Designing an antibody Fv against a Tateyamaria STAS domain-containing protein

The starting design is an antibody Fv, with a heavy chain (HC) and a light chain (LC), set against a STAS domain-containing protein from Tateyamaria. The complexes are computed models, and every binding outcome is a prediction, not a measurement.

Target sequence: MTEQILLPSRLDAKELSAFAPRLTRACSGGQVHLDASNVTHMGALAAQLIIAAARAQYAQGGTLEISAISDRAGRQLAMMGLTPEHLSEGAP

Starting design: VH: QVQLVQSGAEVKKPGSSVKVSCKASGYTSTSRPFHWVRQAPGQGLEWIGVIFTLSGYTAYNQKFKGRATITADKSTSTAYMELSSLRSEDTAVYYCARFVASSENPGGLIPVWGQGTLVTVSS VL: QIQLTQSPSSLSASVGDRVTITCSASSSVNFIYWYQQKPGKAPKAWIYKTSNLQSGVPSRFSGSGSGTDYTLTISSLQPEDFATYYCQQEDGYIHTFGGGTKVEIK

Predicted complex (target, then binder):
Amino acid sequence: MTEQILLPSRLDAKELSAFAPRLTRACSGGQVHLDASNVTHMGALAAQLIIAAARAQYAQGGTLEISAISDRAGRQLAMMGLTPEHLSEGAP
Amino acid sequence: QVQLVQSGAEVKKPGSSVKVSCKASGYTSTSRPFHWVRQAPGQGLEWIGVIFTLSGYTAYNQKFKGRATITADKSTSTAYMELSSLRSEDTAVYYCARFVASSENPGGLIPVWGQGTLVTVSS
Amino acid sequence: QIQLTQSPSSLSASVGDRVTITCSASSSVNFIYWYQQKPGKAPKAWIYKTSNLQSGVPSRFSGSGSGTDYTLTISSLQPEDFATYYCQQEDGYIHTFGGGTKVEIK
């Protein structure tokens, strides 16, 4: 089963708190595709949440990948030394 | 489908080291870590450790910490396991593995094994 | 790291017997996986996620349990079931295996 999720534009603490339950429900061992094309604010907490979701998918034999990312969010990840592939890997 | 191809069998003397390679073919968008597992003749399965190829993160079974070193070459999709200070009890088939689901076992973690590499340690 | 203890380490049984193998975890786990291995062959995935039979596994096999205590049961042992059975779990990308239970003909 493939789940498609559009990320909100700002991934601050408030938005992540509201979003996390939806991501948790999607992580059921199928394929999860995160669309980050609308994201304008990507911080360390958001990156950590996505990594945790990838780890949850691993435990259930599922996958998670970022299918699209805005230039701005991509640069914000790069400033943290990360790429969409690093988030999808789910390393601790 | 990911296939794991390992280097060939090795005969080693006690005290030496061995380095086994595992190349993933068909490796694509599903980045999964490489695991190493061994089985000595007539014995059970032992997990050795894991490597995440992009971050370089590793974790080891405590039994092998200090003797096992797992590395990866991202450019060739190849993982390596080196075991030093070899003893006769290290004689085993060494497998690389990935743990995945398939249509036959949805939501499960089932190993995809390399073909195995026999390492024989004898004086 | 979670340790898995299988019991018994070996058993002798006759065709038609009901056989139960236990797997105890040192702390709570979500799922147990079972493998069947015959001499000279690689282990085969047998039961996944505690109770789900792999394709081709006979219905006389069942798996159950939760928390720290899990079982594999063969309701009526057949000649092809004589093998070694291993349990396995995953926690935080660390995989651990039980020591195995050898099922032998009596």

Numbering is sequential along each chain, not by an antibody scheme. At the start, target Tyr58 lies among HC Arg32, Pro33 and Leu109 and LC Glu90 and Tyr93, and hydrogen bonds with HC His35 and LC His95. The second HC loop holds target Glu89 through the backbone of Thr53, Leu54 and Ser55 and the serine's hydroxyl. Each mutant is compared with the reference, the best design so far, which is initially this one.

How does HC phenylalanine 52 to aspartate rank, given that the ring rests against target Glu89, Ala91 and Pro92? In predicted binding, far below the reference. No reliable pose emerges, but the change probably removes useful packing and puts a negative charge beside the target's glutamate.

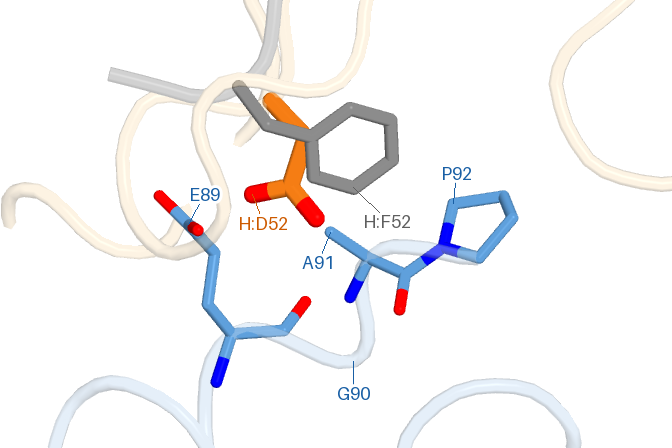
HC phenylalanine 52 to aspartate is laid onto the earlier pose, with the old side chain gray, the new one orange, and target Glu89, Gly90, Ala91 and Pro92 blue. Dashes in these pictures mark polar contacts in a single prediction; some don't hold up in repeat predictions, and the text doesn't count them.

Does a mutant with HC serine 55 to aspartate and LC tyrosine 93 to leucine gain or lose affinity? The serine hydrogen bonds to target Glu89, while the tyrosine lies against target Arg55 and Tyr58 and bonds to the Gly90 backbone. The mutant is predicted to lose a great deal, and its placement is uncertain. Both changes remove a bonding hydroxyl, so either could be responsible.

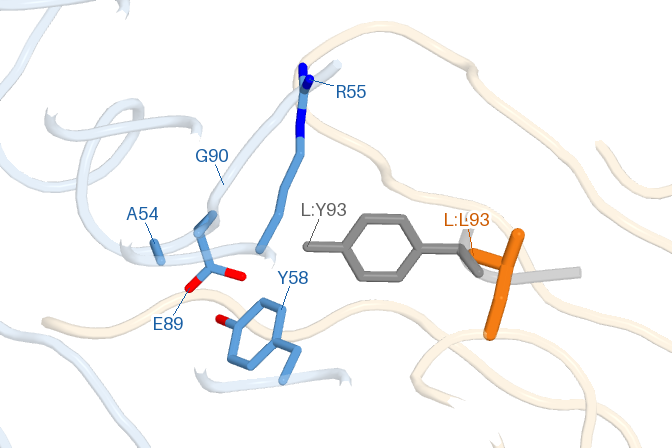
LC tyrosine 93 to leucine is shown with target Arg55, Tyr58, Glu89 and Gly90.

What does HC serine 55 to aspartate do to the interaction when paired with HC glycine 108 to methionine? The serine holds target Glu89, and the glycine grazes target Gln60 and Gly61. The modelled interaction loosens greatly, leaving no dependable pose. Repulsion between aspartate and target Glu89 would fit both mutants that carry this change, although it is never tested alone.

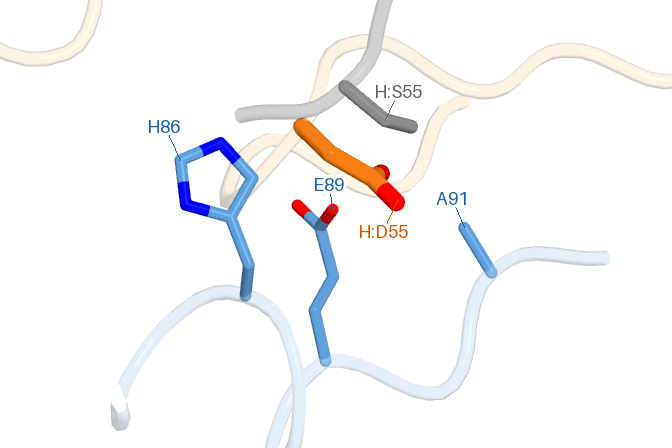
HC serine 55 to aspartate is laid onto the earlier pose beside target His86, Glu89 and Ala91.

Would HC glutamate 104 to asparagine, at a third-loop position with no lasting target contact, make a poorer binder? No, a better one is predicted, and it becomes the reference. The asparagine has no lasting contact either, but the pose shifts. HC Phe52 now meets target Tyr58, HC Leu109 moves from target Ala59 to Gly61, and LC Phe31 reaches target Gln60. HC Arg32 loses its bond to target Gly62, and HC Ala101 leaves target Gly61. The benefit seems indirect, perhaps arising from the loop's charge or shape.

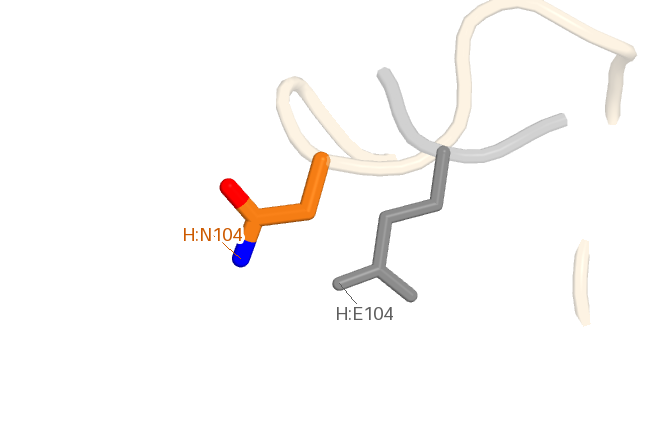
HC glutamate 104 to asparagine is shown with the old binder laid onto the new pose and no target residue near enough to draw.

Where does HC phenylalanine 52 to arginine rank, now that the ring touches target Tyr58, Glu89 and Ala91? Its computed binding falls far below the reference, and it cannot be placed with confidence. A positive charge might seem to suit the nearby glutamate, but the site appears to prefer a flat, nonpolar ring.

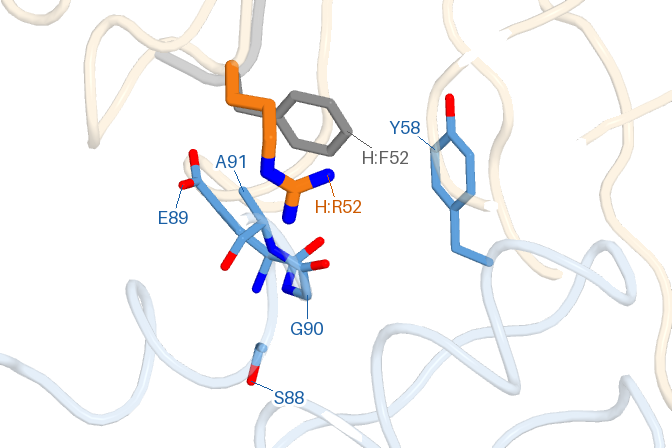
HC phenylalanine 52 to arginine is laid onto the earlier pose near target Tyr58, Glu89 and Ala91.

Is affinity gained or lost with HC phenylalanine 52 to tyrosine and LC glutamate 90 to lysine? The phenylalanine sits against target Tyr58, Glu89 and Ala91; the glutamate touches target Tyr58 and forms a salt bridge with Arg55. Predicted affinity drops sharply, with no trustworthy pose. The added hydroxyl may crowd a snug site, or the lysine may repel target Arg55.

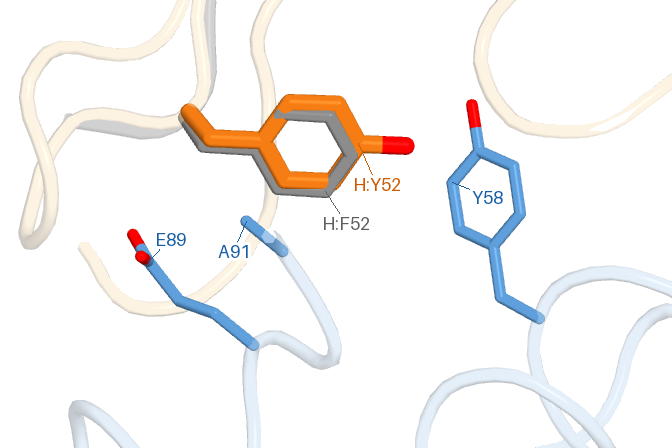
HC phenylalanine 52 to tyrosine is laid onto the earlier pose near target Tyr58, Glu89 and Ala91.

What happens to the interaction with HC serine 102 to leucine and LC tyrosine 93 to proline? The serine only brushes target Gln31, whereas the tyrosine contacts target Arg55, Ala91 and Pro92 and bonds to the Gly90 backbone. The interaction is expected to loosen greatly, and the pose is unresolved. Proline is the likelier cause, since it removes the aromatic ring and hydroxyl and constrains the loop, but the leucine may contribute.

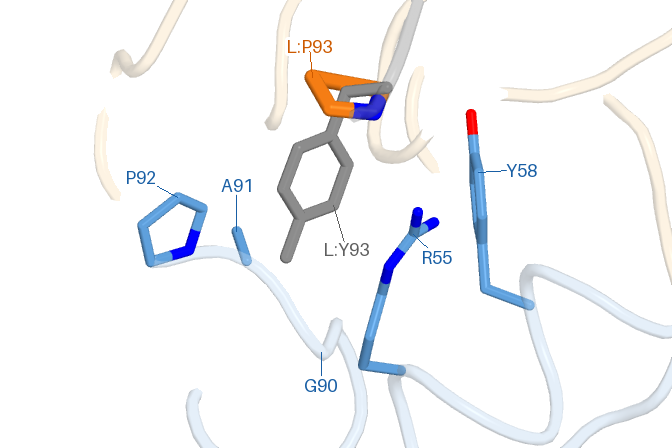
LC tyrosine 93 to proline is laid onto the earlier pose beside target Arg55, Tyr58, Gly90, Ala91 and Pro92.

Would the binder be poorer with LC tyrosine 33 to glutamine, which replaces a ring that skims target Ala59, Gln60 and Gly61? No, it is predicted to be about as good, and the reference stays. The glutamine makes no persistent contact, and HC Phe52 parts from target Tyr58. Neither that contact nor the replaced ring seems essential.

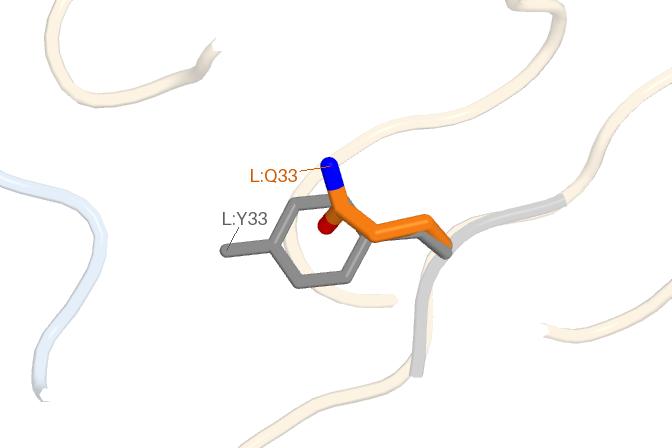
LC tyrosine 33 to glutamine is shown with the old binder laid onto the new pose and no target residue within drawing range.

How should HC alanine 101 to lysine with LC glutamate 90 to phenylalanine be ranked? The alanine lightly touches target Gln31 and Thr63, and the glutamate pairs with target Arg55 while resting on Tyr58. Predicted binding is below the reference. The lysine bonds to the target Gly29 backbone and meets Gly61, while the phenylalanine lies against target Tyr58 and Ala59. The salt bridge disappears, as does the contact of HC Phe52 with target Tyr58. The new contacts may not repay the cost of fitting larger side chains.

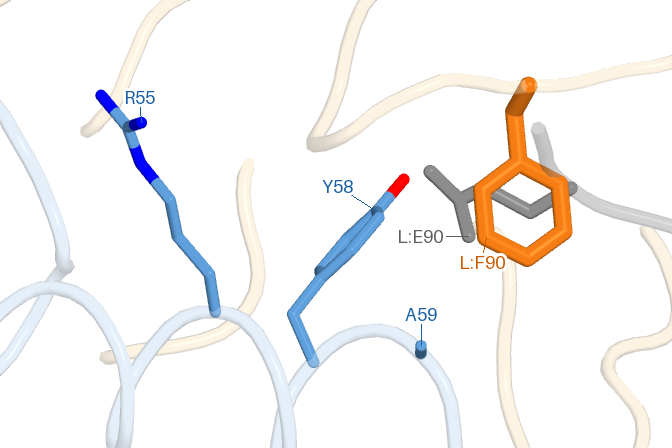
LC glutamate 90 to phenylalanine appears with target Arg55, Tyr58 and Ala59.

Do HC leucine 54 to glutamine and HC serine 55 to asparagine raise or lower affinity? The leucine lies along target Glu85, His86 and Glu89, its backbone bonding to His86 and Glu89, and the serine grips Glu89 by backbone and hydroxyl. Computed affinity falls steeply. The glutamine preserves the leucine's contacts, but the asparagine leaves target Glu89 for the Pro92 backbone. HC Thr53 gains a bond to target Glu89, and HC Phe52 loses target Tyr58. Losing the serine's grip is the likeliest explanation, though the changes are not separated.

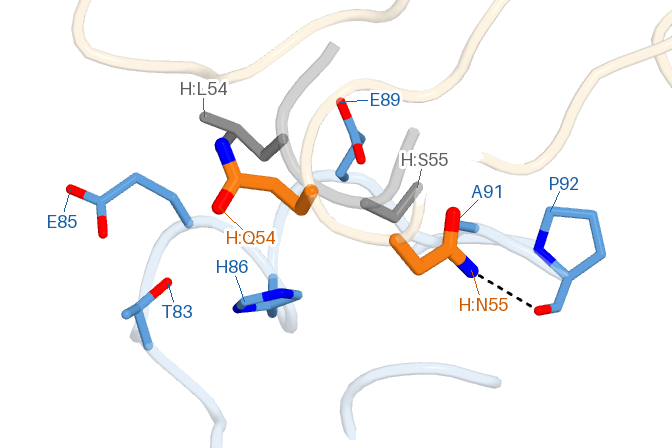
HC leucine 54 to glutamine and serine 55 to asparagine appear with target Glu85, His86, Glu89 and Pro92.

What do HC serine 31 to arginine and HC serine 102 to phenylalanine do to the interaction? The former serine sits against target Ser88 and Glu89, and the latter just reaches target Gln31. The predicted interaction becomes much looser. The arginine forms a salt bridge with target Glu65 and contacts Glu85 and Ser88, the new phenylalanine finds no stable partner, and HC Phe52 slips off target Tyr58. These contacts do not explain so large a loss.

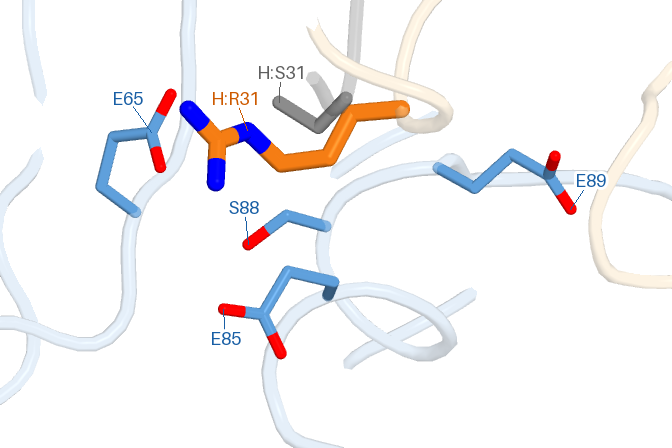
HC serine 31 to arginine is shown with target Glu65, Glu85, Ser88 and Glu89.

Would HC leucine 109 to proline with LC tyrosine 93 to arginine give a poorer binder? The leucine rests on target Gly61; the tyrosine meets target Arg55, Ala91 and Pro92 and bonds to Gly90. Yes, a far poorer one is predicted, with no reliable placement. Proline may distort the third HC loop, and arginine would bring a like charge toward target Arg55 while giving up the ring's packing.

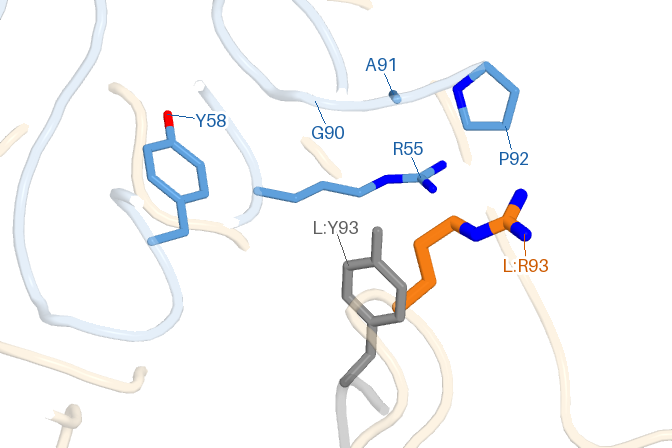
LC tyrosine 93 to arginine is shown with target Arg55, Tyr58, Gly90, Ala91 and Pro92.

Where does a mutant with HC phenylalanine 52 to isoleucine and LC histidine 95 to asparagine stand? The phenylalanine contacts target Tyr58, Glu89 and Ala91, and the histidine hydrogen bonds to Tyr58. Its modelled binding is far below the reference, and its pose is uncertain. Isoleucine is nonpolar but may not match the ring's shape, and the shorter asparagine may fail to reach target Tyr58.

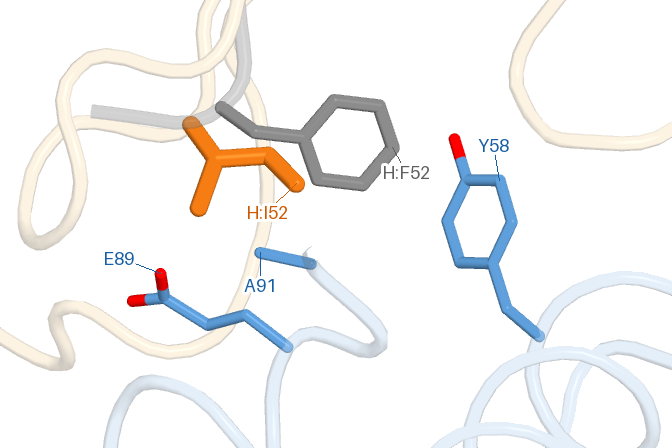
HC phenylalanine 52 to isoleucine appears with target Tyr58, Glu89 and Ala91.

Does affinity rise or fall with HC leucine 109 to valine and LC glutamate 90 to phenylalanine? The leucine touches target Gly61, and the glutamate engages target Arg55 and Tyr58. It is predicted to fall. Valine keeps the Gly61 contact, but the phenylalanine only grazes target Tyr58, Ala59 and Gly61. HC Arg32 regains its bond to target Gly62, while HC Phe52 loses target Tyr58. Both mutants with LC Phe90 fare worse, suggesting that a wholly nonpolar ring is a poor exchange for the glutamate.

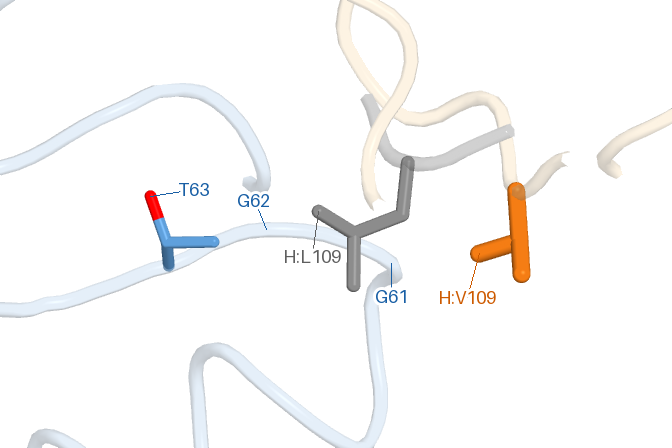
HC leucine 109 to valine is shown with target Gly61, Gly62 and Thr63.

How does the interaction respond to HC phenylalanine 99 to glutamate and LC glutamate 90 to histidine? The phenylalanine has no consistent target contact, and the LC glutamate bridges to target Arg55 and touches Tyr58. The modelled interaction tightens, and both changes join the reference. HC Glu99 presses against target Tyr58 and hydrogen bonds to it, while LC His90 contacts target Tyr58 and Ala59. Target Gly61 loses HC Leu109 but gains HC Pro106, LC Phe31 and a backbone-to-backbone bond with HC Gly107. Better polar partners around target Tyr58 plausibly outweigh the lost salt bridge, though neither change can be credited alone.

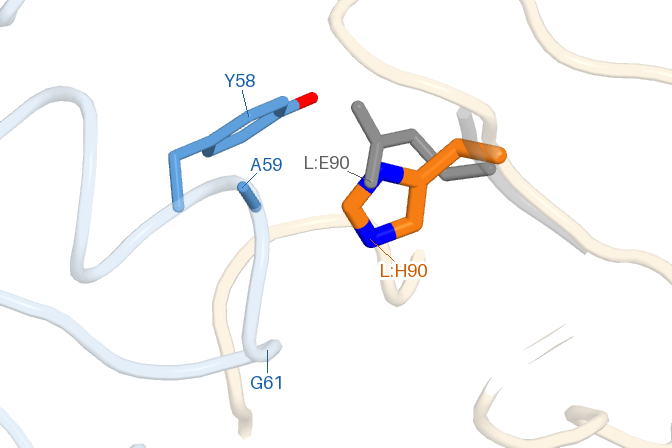
LC glutamate 90 to histidine appears near target Tyr58, Ala59 and Gly61, with the old binder laid onto the new pose.

Would HC threonine 30 to arginine and HC leucine 54 to alanine leave a poorer binder? The threonine scarcely meets target Glu89, while the leucine lies along target Glu85, His86 and Glu89 and bonds to Glu89 through its backbone. No, a better one is predicted, and it becomes the reference. The arginine forms a salt bridge with target Glu85, and alanine retains the leucine's contacts, although HC Phe52 loses target Ala91. The charge pair may help, as may the smaller side chain; their shares are unknown.

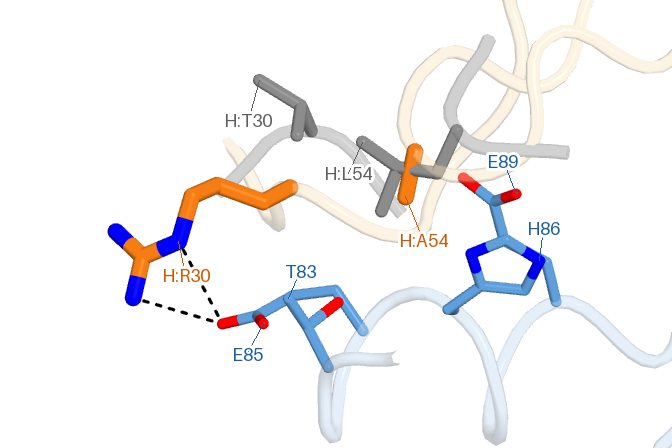
HC threonine 30 to arginine and leucine 54 to alanine appear with target Thr83, Glu85, His86 and Glu89.

How does HC serine 103 to histidine rank, given the serine's faint contact with target Thr2 and Gln31? Its predicted binding is level with the reference, so the change is not kept. The histidine settles against target Gln31, but this peripheral contact apparently adds little.

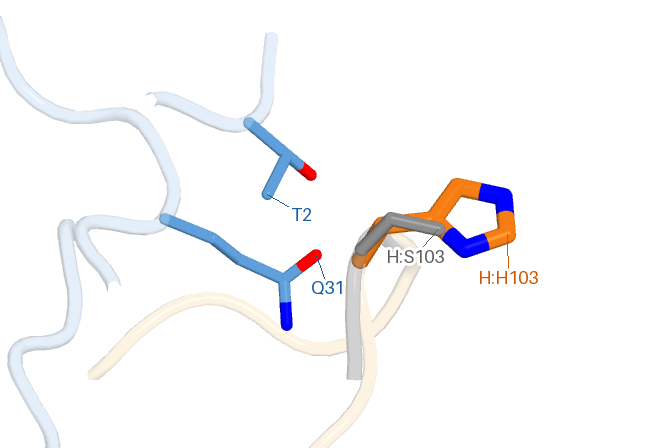
HC serine 103 to histidine is shown with target Thr2 and Gln31.

The best design overall carries HC Arg30, Ala54, Glu99 and Asn104 with LC His90. It is predicted to bind far better than the start, and its interface is modelled with confidence.

Final design: VH: QVQLVQSGAEVKKPGSSVKVSCKASGYTSRSRPFHWVRQAPGQGLEWIGVIFTASGYTAYNQKFKGRATITADKSTSTAYMELSSLRSEDTAVYYCAREVASSNNPGGLIPVWGQGTLVTVSS VL: QIQLTQSPSSLSASVGDRVTITCSASSSVNFIYWYQQKPGKAPKAWIYKTSNLQSGVPSRFSGSGSGTDYTLTISSLQPEDFATYYCQQHDGYIHTFGGGTKVEIK

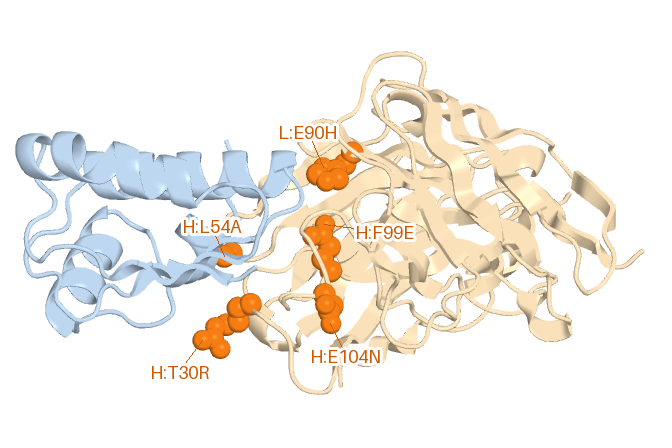
The whole final complex shows the target in pale blue, the binder in pale orange, and the side chains that differ from the start as orange spheres.

What, then, does this target want from a binder? The predictions favor an interface built around target Tyr58 and Glu89. Tyr58 suits hydrogen-bonding partners at HC Glu99 and LC His95, with rings around it at HC Phe52, LC His90 and LC Tyr93, whose hydroxyl also reaches the target Gly90 backbone. Target Glu89 suits the backbone of the second HC loop and the small hydroxyl side chain of HC Ser55, while alanine suffices at HC position 54. The favored design also offers target Glu85 a positive charge from HC Arg30, has a neutral asparagine at HC position 104, and surrounds target Gly61 with HC Pro106 and Gly107 and LC Phe31 and Lys49.

The predictions argue most directly against replacing HC Phe52 with a charged residue. On the weaker evidence of paired changes, they also disfavor tyrosine or isoleucine there, replacing HC Ser55, LC Tyr93 or LC His95, putting phenylalanine or lysine at LC position 90, and adding nonpolar bulk at HC position 102.